Client: A proline on the target, a Thoeris anti-defense 2-like domain-containing protein, touches all three VH binding loops of my antibody Fv.

The target is: MDIGYARDLIKQGKKAARKGWNGSNMFIYYVPAASYPPVTDVAKEAFGGEDVPYREYVALKTAQGDVATWSPSGSDFLADDWVEVTEGGN

The starting Fv is: VH: EVQLVESGGGLVKPGGSLRLSCAASGFKVRFNIMHWVRQTPEKRLEWVATILPSGDETYFPDSVKGRFTISRDNAKNSLYLQMNSLRAEDTAVYYCARGRPQPEEGFKGYFDVWGQGTTVTVSS VL: DIVMTQTPLSLSVTPGQPASISCKSSQRLDDSFIPTSLNWYLQKPGQSPQLLIYYVSNRASGVPDRFSGSGSGTDFTLKISRVEAEDVGVYYCMQNTFFRPTFGGGTKVEIK

Predicted structure:
């Protein structure tokens, strides 16, 4: 399936991945815009200790087990091997 | 102080329409995920609508999809629920609620602030 | 949709005694990556629901430590170590997997 399918999946709260990621346990998911309490001193100062509003973004659960922000490469954008990741699936 | 205050409830006949309002204070609706949840006369709680801060993305359960719409007015810091083609089973107390997801969880989260509720009665 | 089943439907408890409420989901709520979004609300008489426990076991601000949550998979429990008069009301569990939240049917707690 194309990247449009992946977008639709993550906007429904589901996980998406490329088959070409070959069981790396990588997937993308949607993070909606929302407000969160500040954690860092810079954020506390900049927002006066109030909640910090964040824009939406796409997250990548990496092969190393942490999370990064994700932007598609040109090959990700053009790919036709997008699939849903289900619990226990790769 | 964070508060949500619902209004616009009332008595309406089946097939009728009603618009609920939710006024927020102490935070900005434009930056938060907002929900409507209803409580039936049997005291069951049911989620009925979600609106995201960006892109006017909205979500509904099948029971109300196509009949209800959710919107916001960021300038008035207010949330709305337009209810059309009302049925007897839509009789409930309607609450607006603020969602509190964590970034790594996407839509997973909880409702941390609820309003006081407004009563909708759909009856002949 | 994920069905949440609460037991018992009601409890009548002597003040100072413990209470336990079960919440079971129709499918697993755990994910190896993210915390389980299983939450508990208390609706006191004449009030709107208020958050009690979030993500299985975290107490919301101002919630006394006599309240505790636990569980995994499909089975979750709210415990009150010593029920007080102010604890009367209806307790609801709620799951919010993928943004399709569903609630348990409620458990009414009374003082006898």
């Amino acid at each position: 399936m194309d990247i449009g399918y992946a977008r639709d999946l993550i906007k429904q709260g589901k996980k998406a991945a490329r088959k070409g990621w070959n069981g790396s346990n990588m997937f993308i998911y949607y993070v909606p815009a929302a407000s969160y309490p500040p954690v860092t001193d810079v954020a506390k100062e900049a927002f006066g200790g109030e909640d910090v509003p964040y824009r939406e973004y796409v997250a990548l659960k990496t092969a190393q087990g942490d999370v990064a922000t994700w932007s598609p490469s040109g090959s990700d954008f053009l790919a036709d091997d997008w699939v849903e990741v289900t619990e226990g699936g790769n | 102080e964070v508060q949500l205050v619902e209004s616009g409830g009332g008595l309406v006949k089946p097939g009728g329409s009603l618009r609920l309002s939710c006024a927020a204070s102490g935070f900005k609706v434009r930056f938060n995920i907002m929900h409507w949840v209803r409580q039936t006369p049997e005291k069951r709680l049911e989620w009925v609508a979600t609106i995201l801060p960006s892109g006017d993305e909205t979500y509904f359960p099948d029971s109300v999809k196509g009949r209800f719409t959710i919107s916001r007015d960021n300038a008035k810091n207010s949330l709305y629920l337009q209810m059309n083609s009302l049925r007897a089973e839509d009789t409930a107390v309607y609450y607006c609620a603020r969602g509190r997801p964590q970034p790594e969880e996407g839509f997973k989260g909880y409702f941390d602030v609820w309003g006081q509720g407004t009563t909708v009665t759909v009856s002949s | 949709d994920i069905v949440m089943t609460q037991t018992p439907l009601s409890l009548s408890v002597t003040p100072g005694q413990p209470a336990s409420i079960s919440c079971k989901s129709s499918q697993r709520l755990d994910d190896s990556f993210i915390p389980t979004s299983l939450n508990w609300y208390l609706q006191k008489p004449g009030q709107s629901p208020q958050l009690l426990i979030y993500y299985v076991s975290n107490r919301a601000s101002g919630v006394p430590d006599r309240f505790s949550g636990s569980g995994s998979g499909t089975d979750f429990t709210l415990k009150i170590s010593r029920v007080e008069a102010e604890d009367v009301g209806v307790y609801y569990c709620m799951q919010n997997t993928f943004f399709r939240p569903t609630f348990g049917g409620g458990t009414k707690v009374e003082i006898k």

Consultant: That is target P32. Numbering is sequential along each chain; antibody residues carry VH or VL, and unprefixed ones are the target's. Every structure and effect here comes from computed predictions, not measurements.

Client: VH Y59 hydrogen-bonds to the K11 backbone, and VL F99 rests against Q12 and G13. Would VH Y59D with VL F99R make predicted binding worse or better?

Consultant: Worse, so the starting design remains our reference, the best so far. No reliable pose emerges, though replacing contacting rings with charges may be costly.

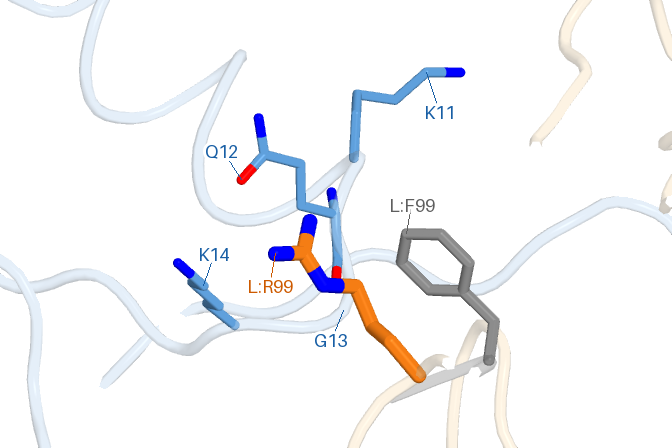
VL F99R overlaid on the earlier pose near Q12 and G13, with the old side chain gray, the new one orange and target residues blue. In every panel, a dashed line is a polar contact in that particular model; the discussion ignores those that don't recur across predictions.

Client: VH P53 sits against A33. Assume VH P53V is introduced. Is binding predicted to drop?

Consultant: Yes, it is. The mutant's placement is uncertain; proline may help by holding its loop in shape.

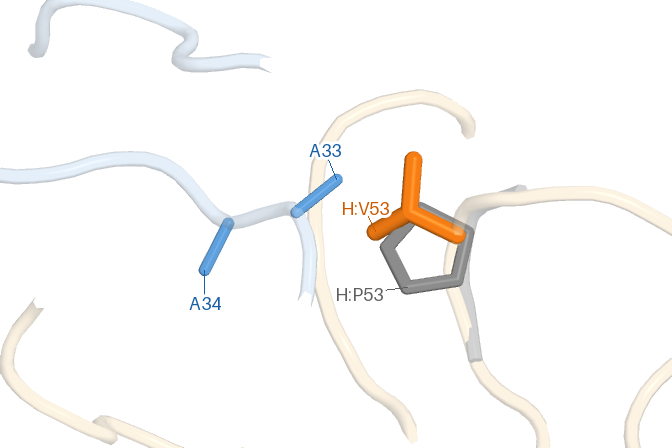
VH P53V beside target A33 and A34.

Client: VH F107 nestles among K11, Q12, G13, Y30 and P32. If we make VH F107Y, plus VL F99N beside Q12 and G13, do we lose affinity?

Consultant: Yes, predicted affinity falls sharply. Both swaps add polarity at one patch, but there is no dependable pose to explain the loss.

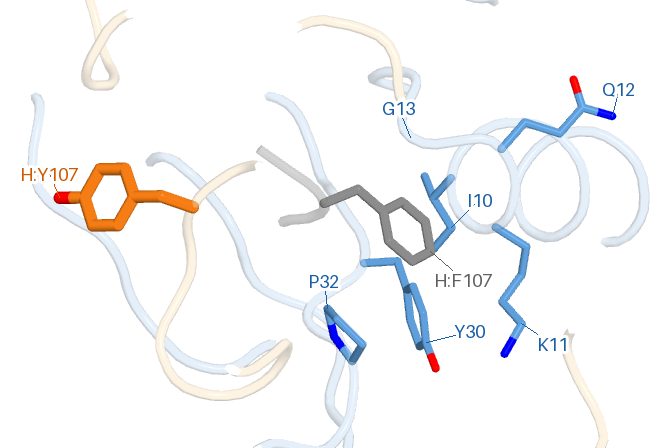
VH F107Y overlaid on the earlier pose, near target K11, Y30 and P32.

Client: VH E57 forms a salt bridge with K11, and VH P101 touches A34. Which way does affinity move with VH E57D and VH P101M?

Consultant: Upward in the prediction, making this mutant the reference. The aspartate keeps the bridge, although near the like-charged E56, and methionine reaches P32 and Y36. That nonpolar reach may help, but neither swap is isolated.

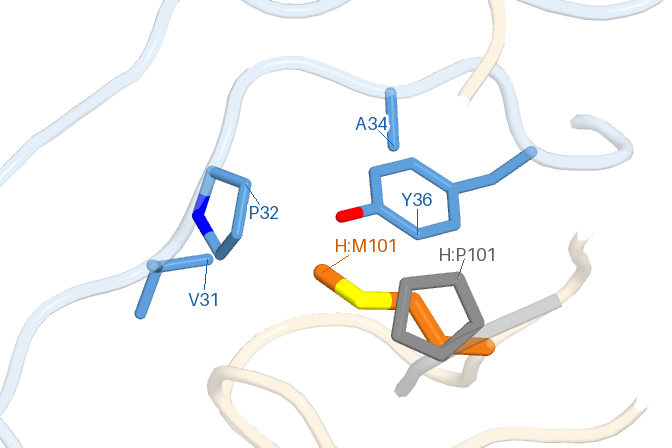
VH P101M among target P32, A34 and Y36.

Client: VH E104 bonds to Y29 through its backbone, while VH G106 grazes Y29 through P32. Would VH E104G with VH G106S be worse or better?

Consultant: Predicted binding is better, and both carry forward. Glycine gives up the Y29 bond, but serine hydrogen-bonds to the Y30 backbone, plausibly anchoring the loop. VH D57 and VH Y59 also settle against K11 and Q12 respectively, while VH M101 leaves Y36.

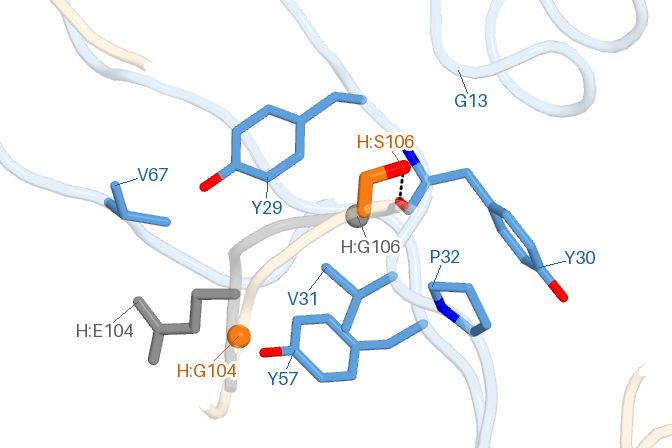
VH G106S and VH E104G along target Y29, Y30 and V31.

Client: VH G104 now only brushes the Y29 area. Assume VH G104E, along with VH F107L in the patch spanning K11 and P32. Is binding predicted to drop?

Consultant: Yes. The Y29 bond returns, but leucine misses K11. It may fill the patch less well, though the glutamate could share the blame.

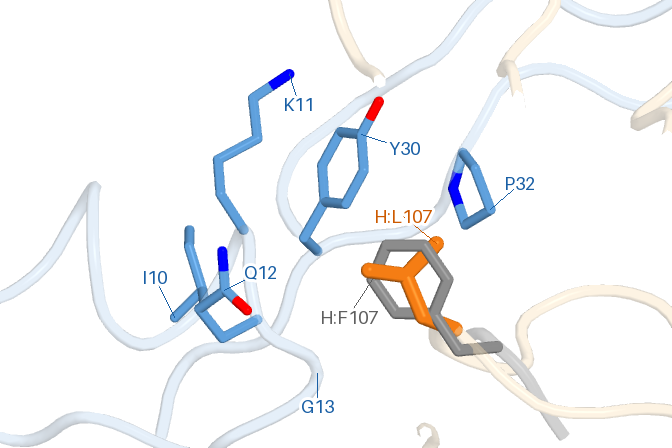
VH F107L facing target K11, Y30 and P32.

Client: VH R100 bonds to the S35 backbone and pairs with D51. If we make VH R100K, plus VH F107V in that same K11 and P32 patch, do we lose affinity?

Consultant: Yes, computed affinity falls. Lysine preserves both of arginine's interactions, whereas valine retains only P32, so lost packing is the likelier cause.

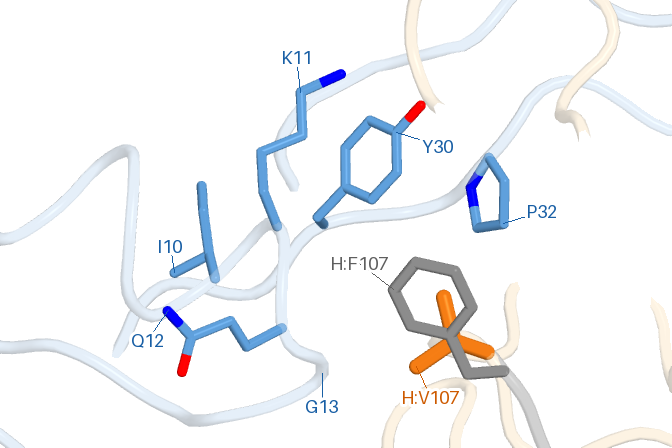
VH F107V facing target K11, Y30 and P32.

Client: VH F31 makes backbone hydrogen bonds with S35 and leans on target P53. Where does affinity go with VH F31Y?

Consultant: It is predicted to stay about level, so the reference stands. Tyrosine makes the same contacts, suggesting its hydroxyl adds little.

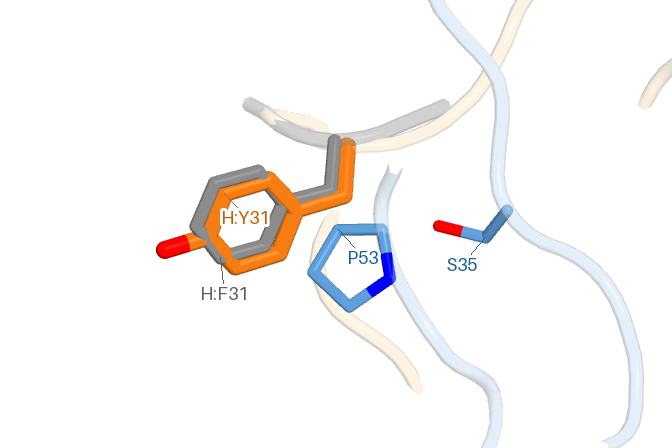
VH F31Y beside target S35 and P53.

Client: VH F107 still covers its patch, while VL F99 now just skims Q12. Would VH F107Y with VL F99L bind worse or better?

Consultant: Worse, as modelled. Tyrosine keeps the packing and adds a bond to the K11 backbone, but leucine makes no lasting contact, and VH D57 and VH Y59 lose packing. An extra hydrogen bond may not repay the disruption nearby.

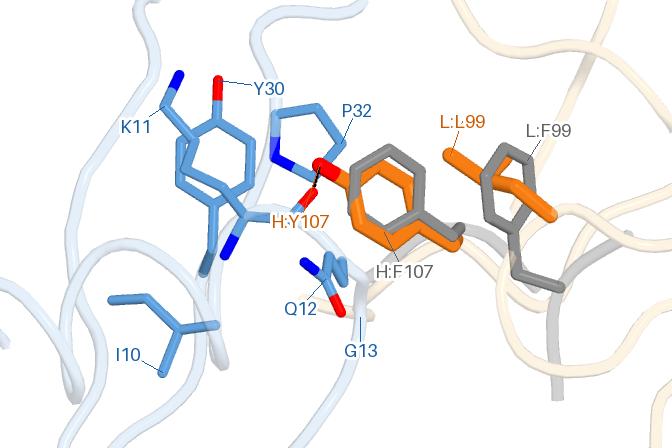
VH F107Y and VL F99L near target K11, Q12 and G13.

Client: VH P103 lies against Y36, and VH G104 lightly touches Y29, V31, Y36 and Y57. Given VH P103T and VH G104F, is binding predicted to drop?

Consultant: Yes, a drop is expected. Both new residues only graze the target, VH S106 loses its Y30 bond, and VH F107 slips from K11. The loop probably shifts.

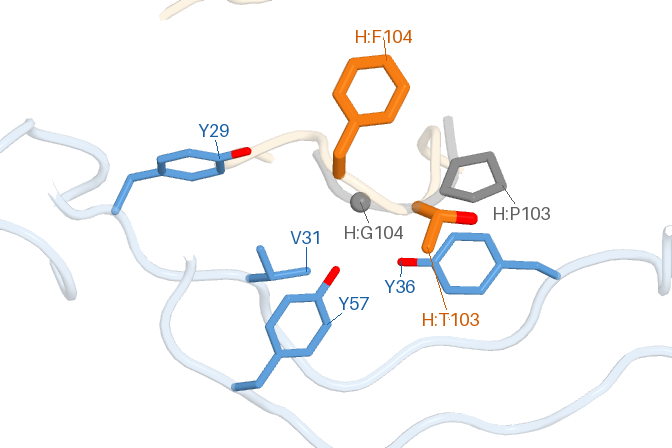
VH G104F and VH P103T near target Y29, V31 and Y36.

Client: VH F31 holds S35 and target P53, and VH M101 contacts P32. Do we lose affinity with VH F31I and VH M101Y?

Consultant: Yes, modelled affinity falls. Isoleucine loses the backbone-to-backbone bond with S35, and tyrosine leaves P32, scarcely reaching Y36. Either loss could matter.

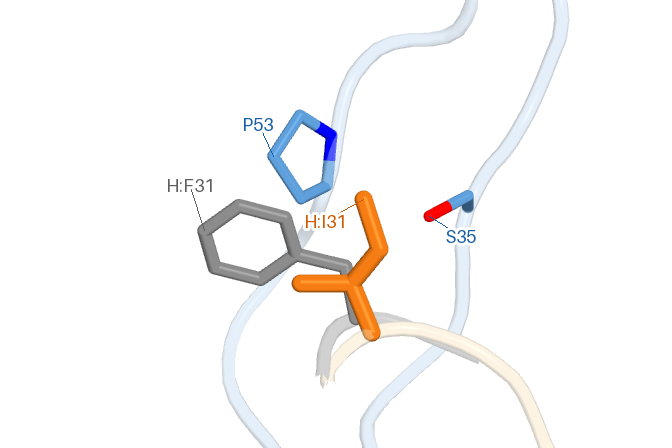
VH F31I beside target S35 and P53.

Client: VH D57 pairs with K11, and VH P103 meets Y36. Which direction does affinity take with VH D57Q and VH P103I?

Consultant: The prediction hardly moves, and the reference stays. Glutamine gives up the salt bridge but removes the like charge near E56, while isoleucine contacts Y36 and Y54. Gains and losses may cancel.

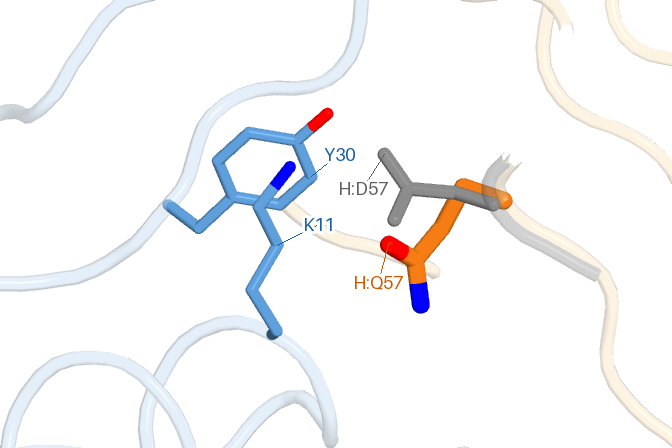
VH D57Q near target K11 and Y30.

Client: Would VH R100L, replacing the partner of S35 and D51, make binding worse or better?

Consultant: Worse, by prediction. Leucine finds no stable contact. Its side chain offers neither a hydrogen bond nor a charge, which likely explains the loss.

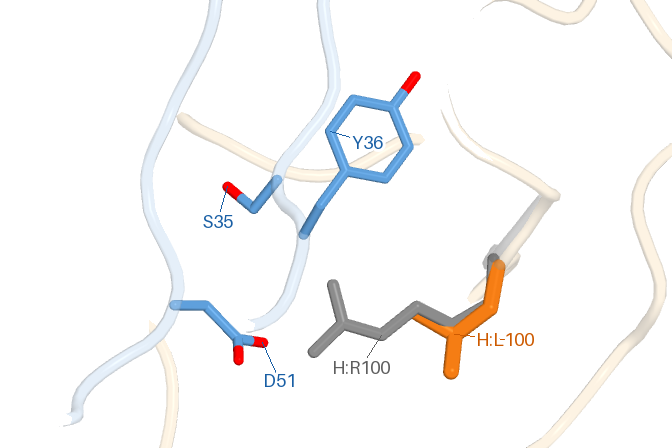
VH R100L near target S35, Y36 and D51.

Client: VL I34 has no consistent contact with the target. Assume VL I34F is introduced. Is binding predicted to drop?

Consultant: No, it's predicted to rise, and this mutant becomes the reference. The ring lies against K15 and Y29, and VL S32 gains a hydrogen bond to E87. Phenylalanine seems to span a gap that isoleucine cannot.

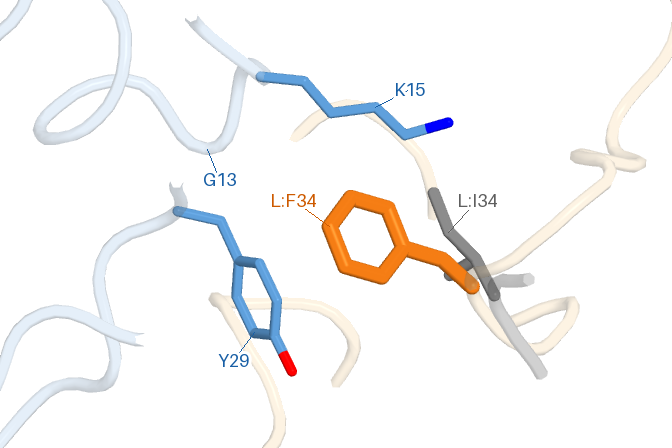
VL I34F beside target K15 and Y29.

Client: VH I33 now only brushes P32 and A33, while VH P103 rests on Y36. If we make VH I33Y and VH P103L, do we lose affinity?

Consultant: Yes, the predicted loss is large. Leucine keeps Y36 and tyrosine gains P32 and A34, but VH L52 loses Y30 and P32, and VH M101 loses P32. The bulky ring may crowd out its neighbours.

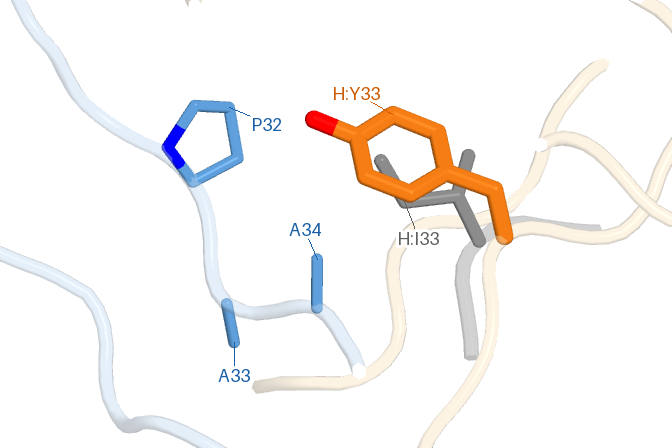
VH I33Y beside target P32, A33 and A34.

Client: VH G104 skims the Y29 area, and VL D31 forms a salt bridge with K15. Which way does affinity move with VH G104A and VL D31N?

Consultant: Downward, as computed. Alanine's backbone bonds to Y29, but the K15 bridge disappears, as does the bond from VL S32 to E87. Those losses are plausible causes, though the swaps are not separated.

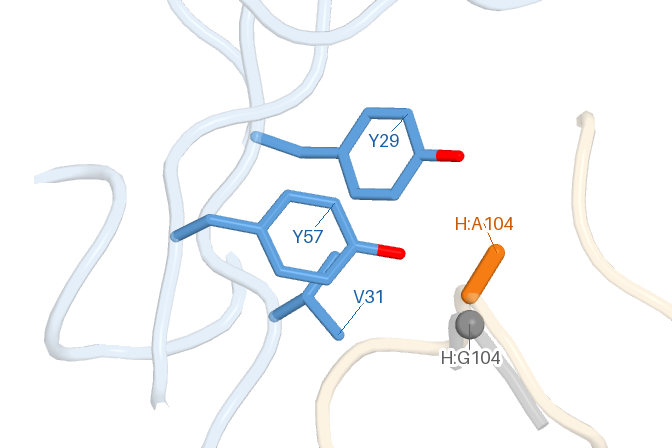
VH G104A near target Y29, V31 and Y57.

Client: Would VH F107Q alone, replacing the ring among K11, Q12, G13, Y30 and P32, be worse or better?

Consultant: Worse for predicted binding. Glutamine holds none of those contacts steadily, suggesting this patch needs a broad nonpolar face.

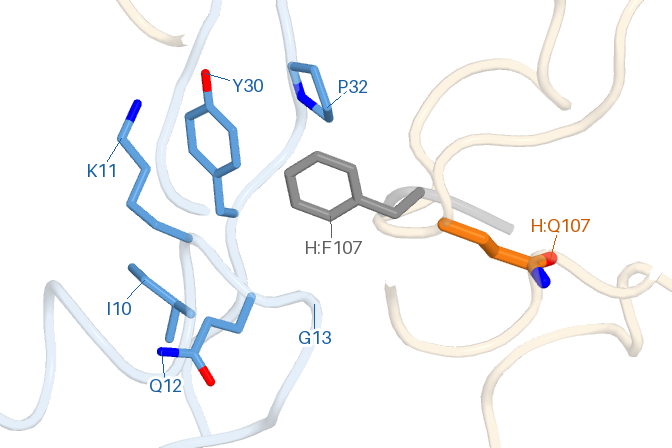
VH F107Q facing target K11, Y30 and P32.

Client: Which design is best overall?

Consultant: The one carrying VH E57D, VH P101M, VH E104G, VH G106S and VL I34F. It is predicted to bind far better than the start, with moderate confidence in its interface.

Its sequence is: VH: EVQLVESGGGLVKPGGSLRLSCAASGFKVRFNIMHWVRQTPEKRLEWVATILPSGDDTYFPDSVKGRFTISRDNAKNSLYLQMNSLRAEDTAVYYCARGRMQPGESFKGYFDVWGQGTTVTVSS VL: DIVMTQTPLSLSVTPGQPASISCKSSQRLDDSFFPTSLNWYLQKPGQSPQLLIYYVSNRASGVPDRFSGSGSGTDFTLKISRVEAEDVGVYYCMQNTFFRPTFGGGTKVEIK

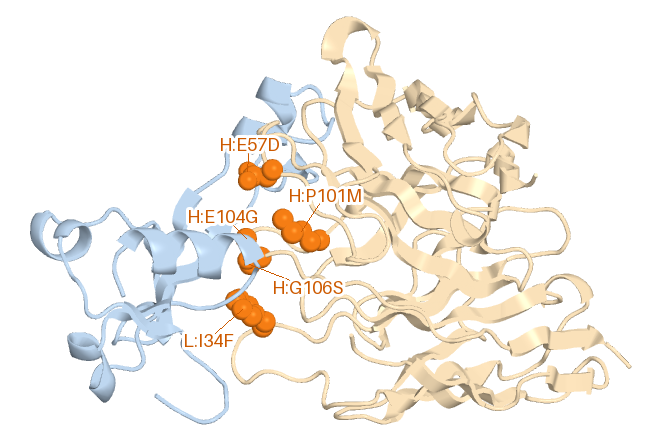
The final complex, with the target pale blue, the binder pale orange and the changed side chains as orange spheres.

Client: So what does this target want from a binder?

Consultant: The predictions favor nonpolar cover around Y30 and P32 from VH F107, VH L52 and VH M101, with VH P53 against A33 and the aromatic VL F33 and VL F34 around Y29. They favor a positive side chain at VH 100 for D51 and, less certainly, an acid at VL 31 for K15. The target's backbone offers hydrogen bonds at Y30, for VH S106, and at S35, for VH 31, where phenylalanine and tyrosine serve about equally. The acid at VH 57 looks negotiable.

They argue against shrinking VH F107 or making it polar, and against removing the charge at VH 100. Extra bulk at VH 33 or VH 104 also looks unfavorable, though that rests on paired swaps.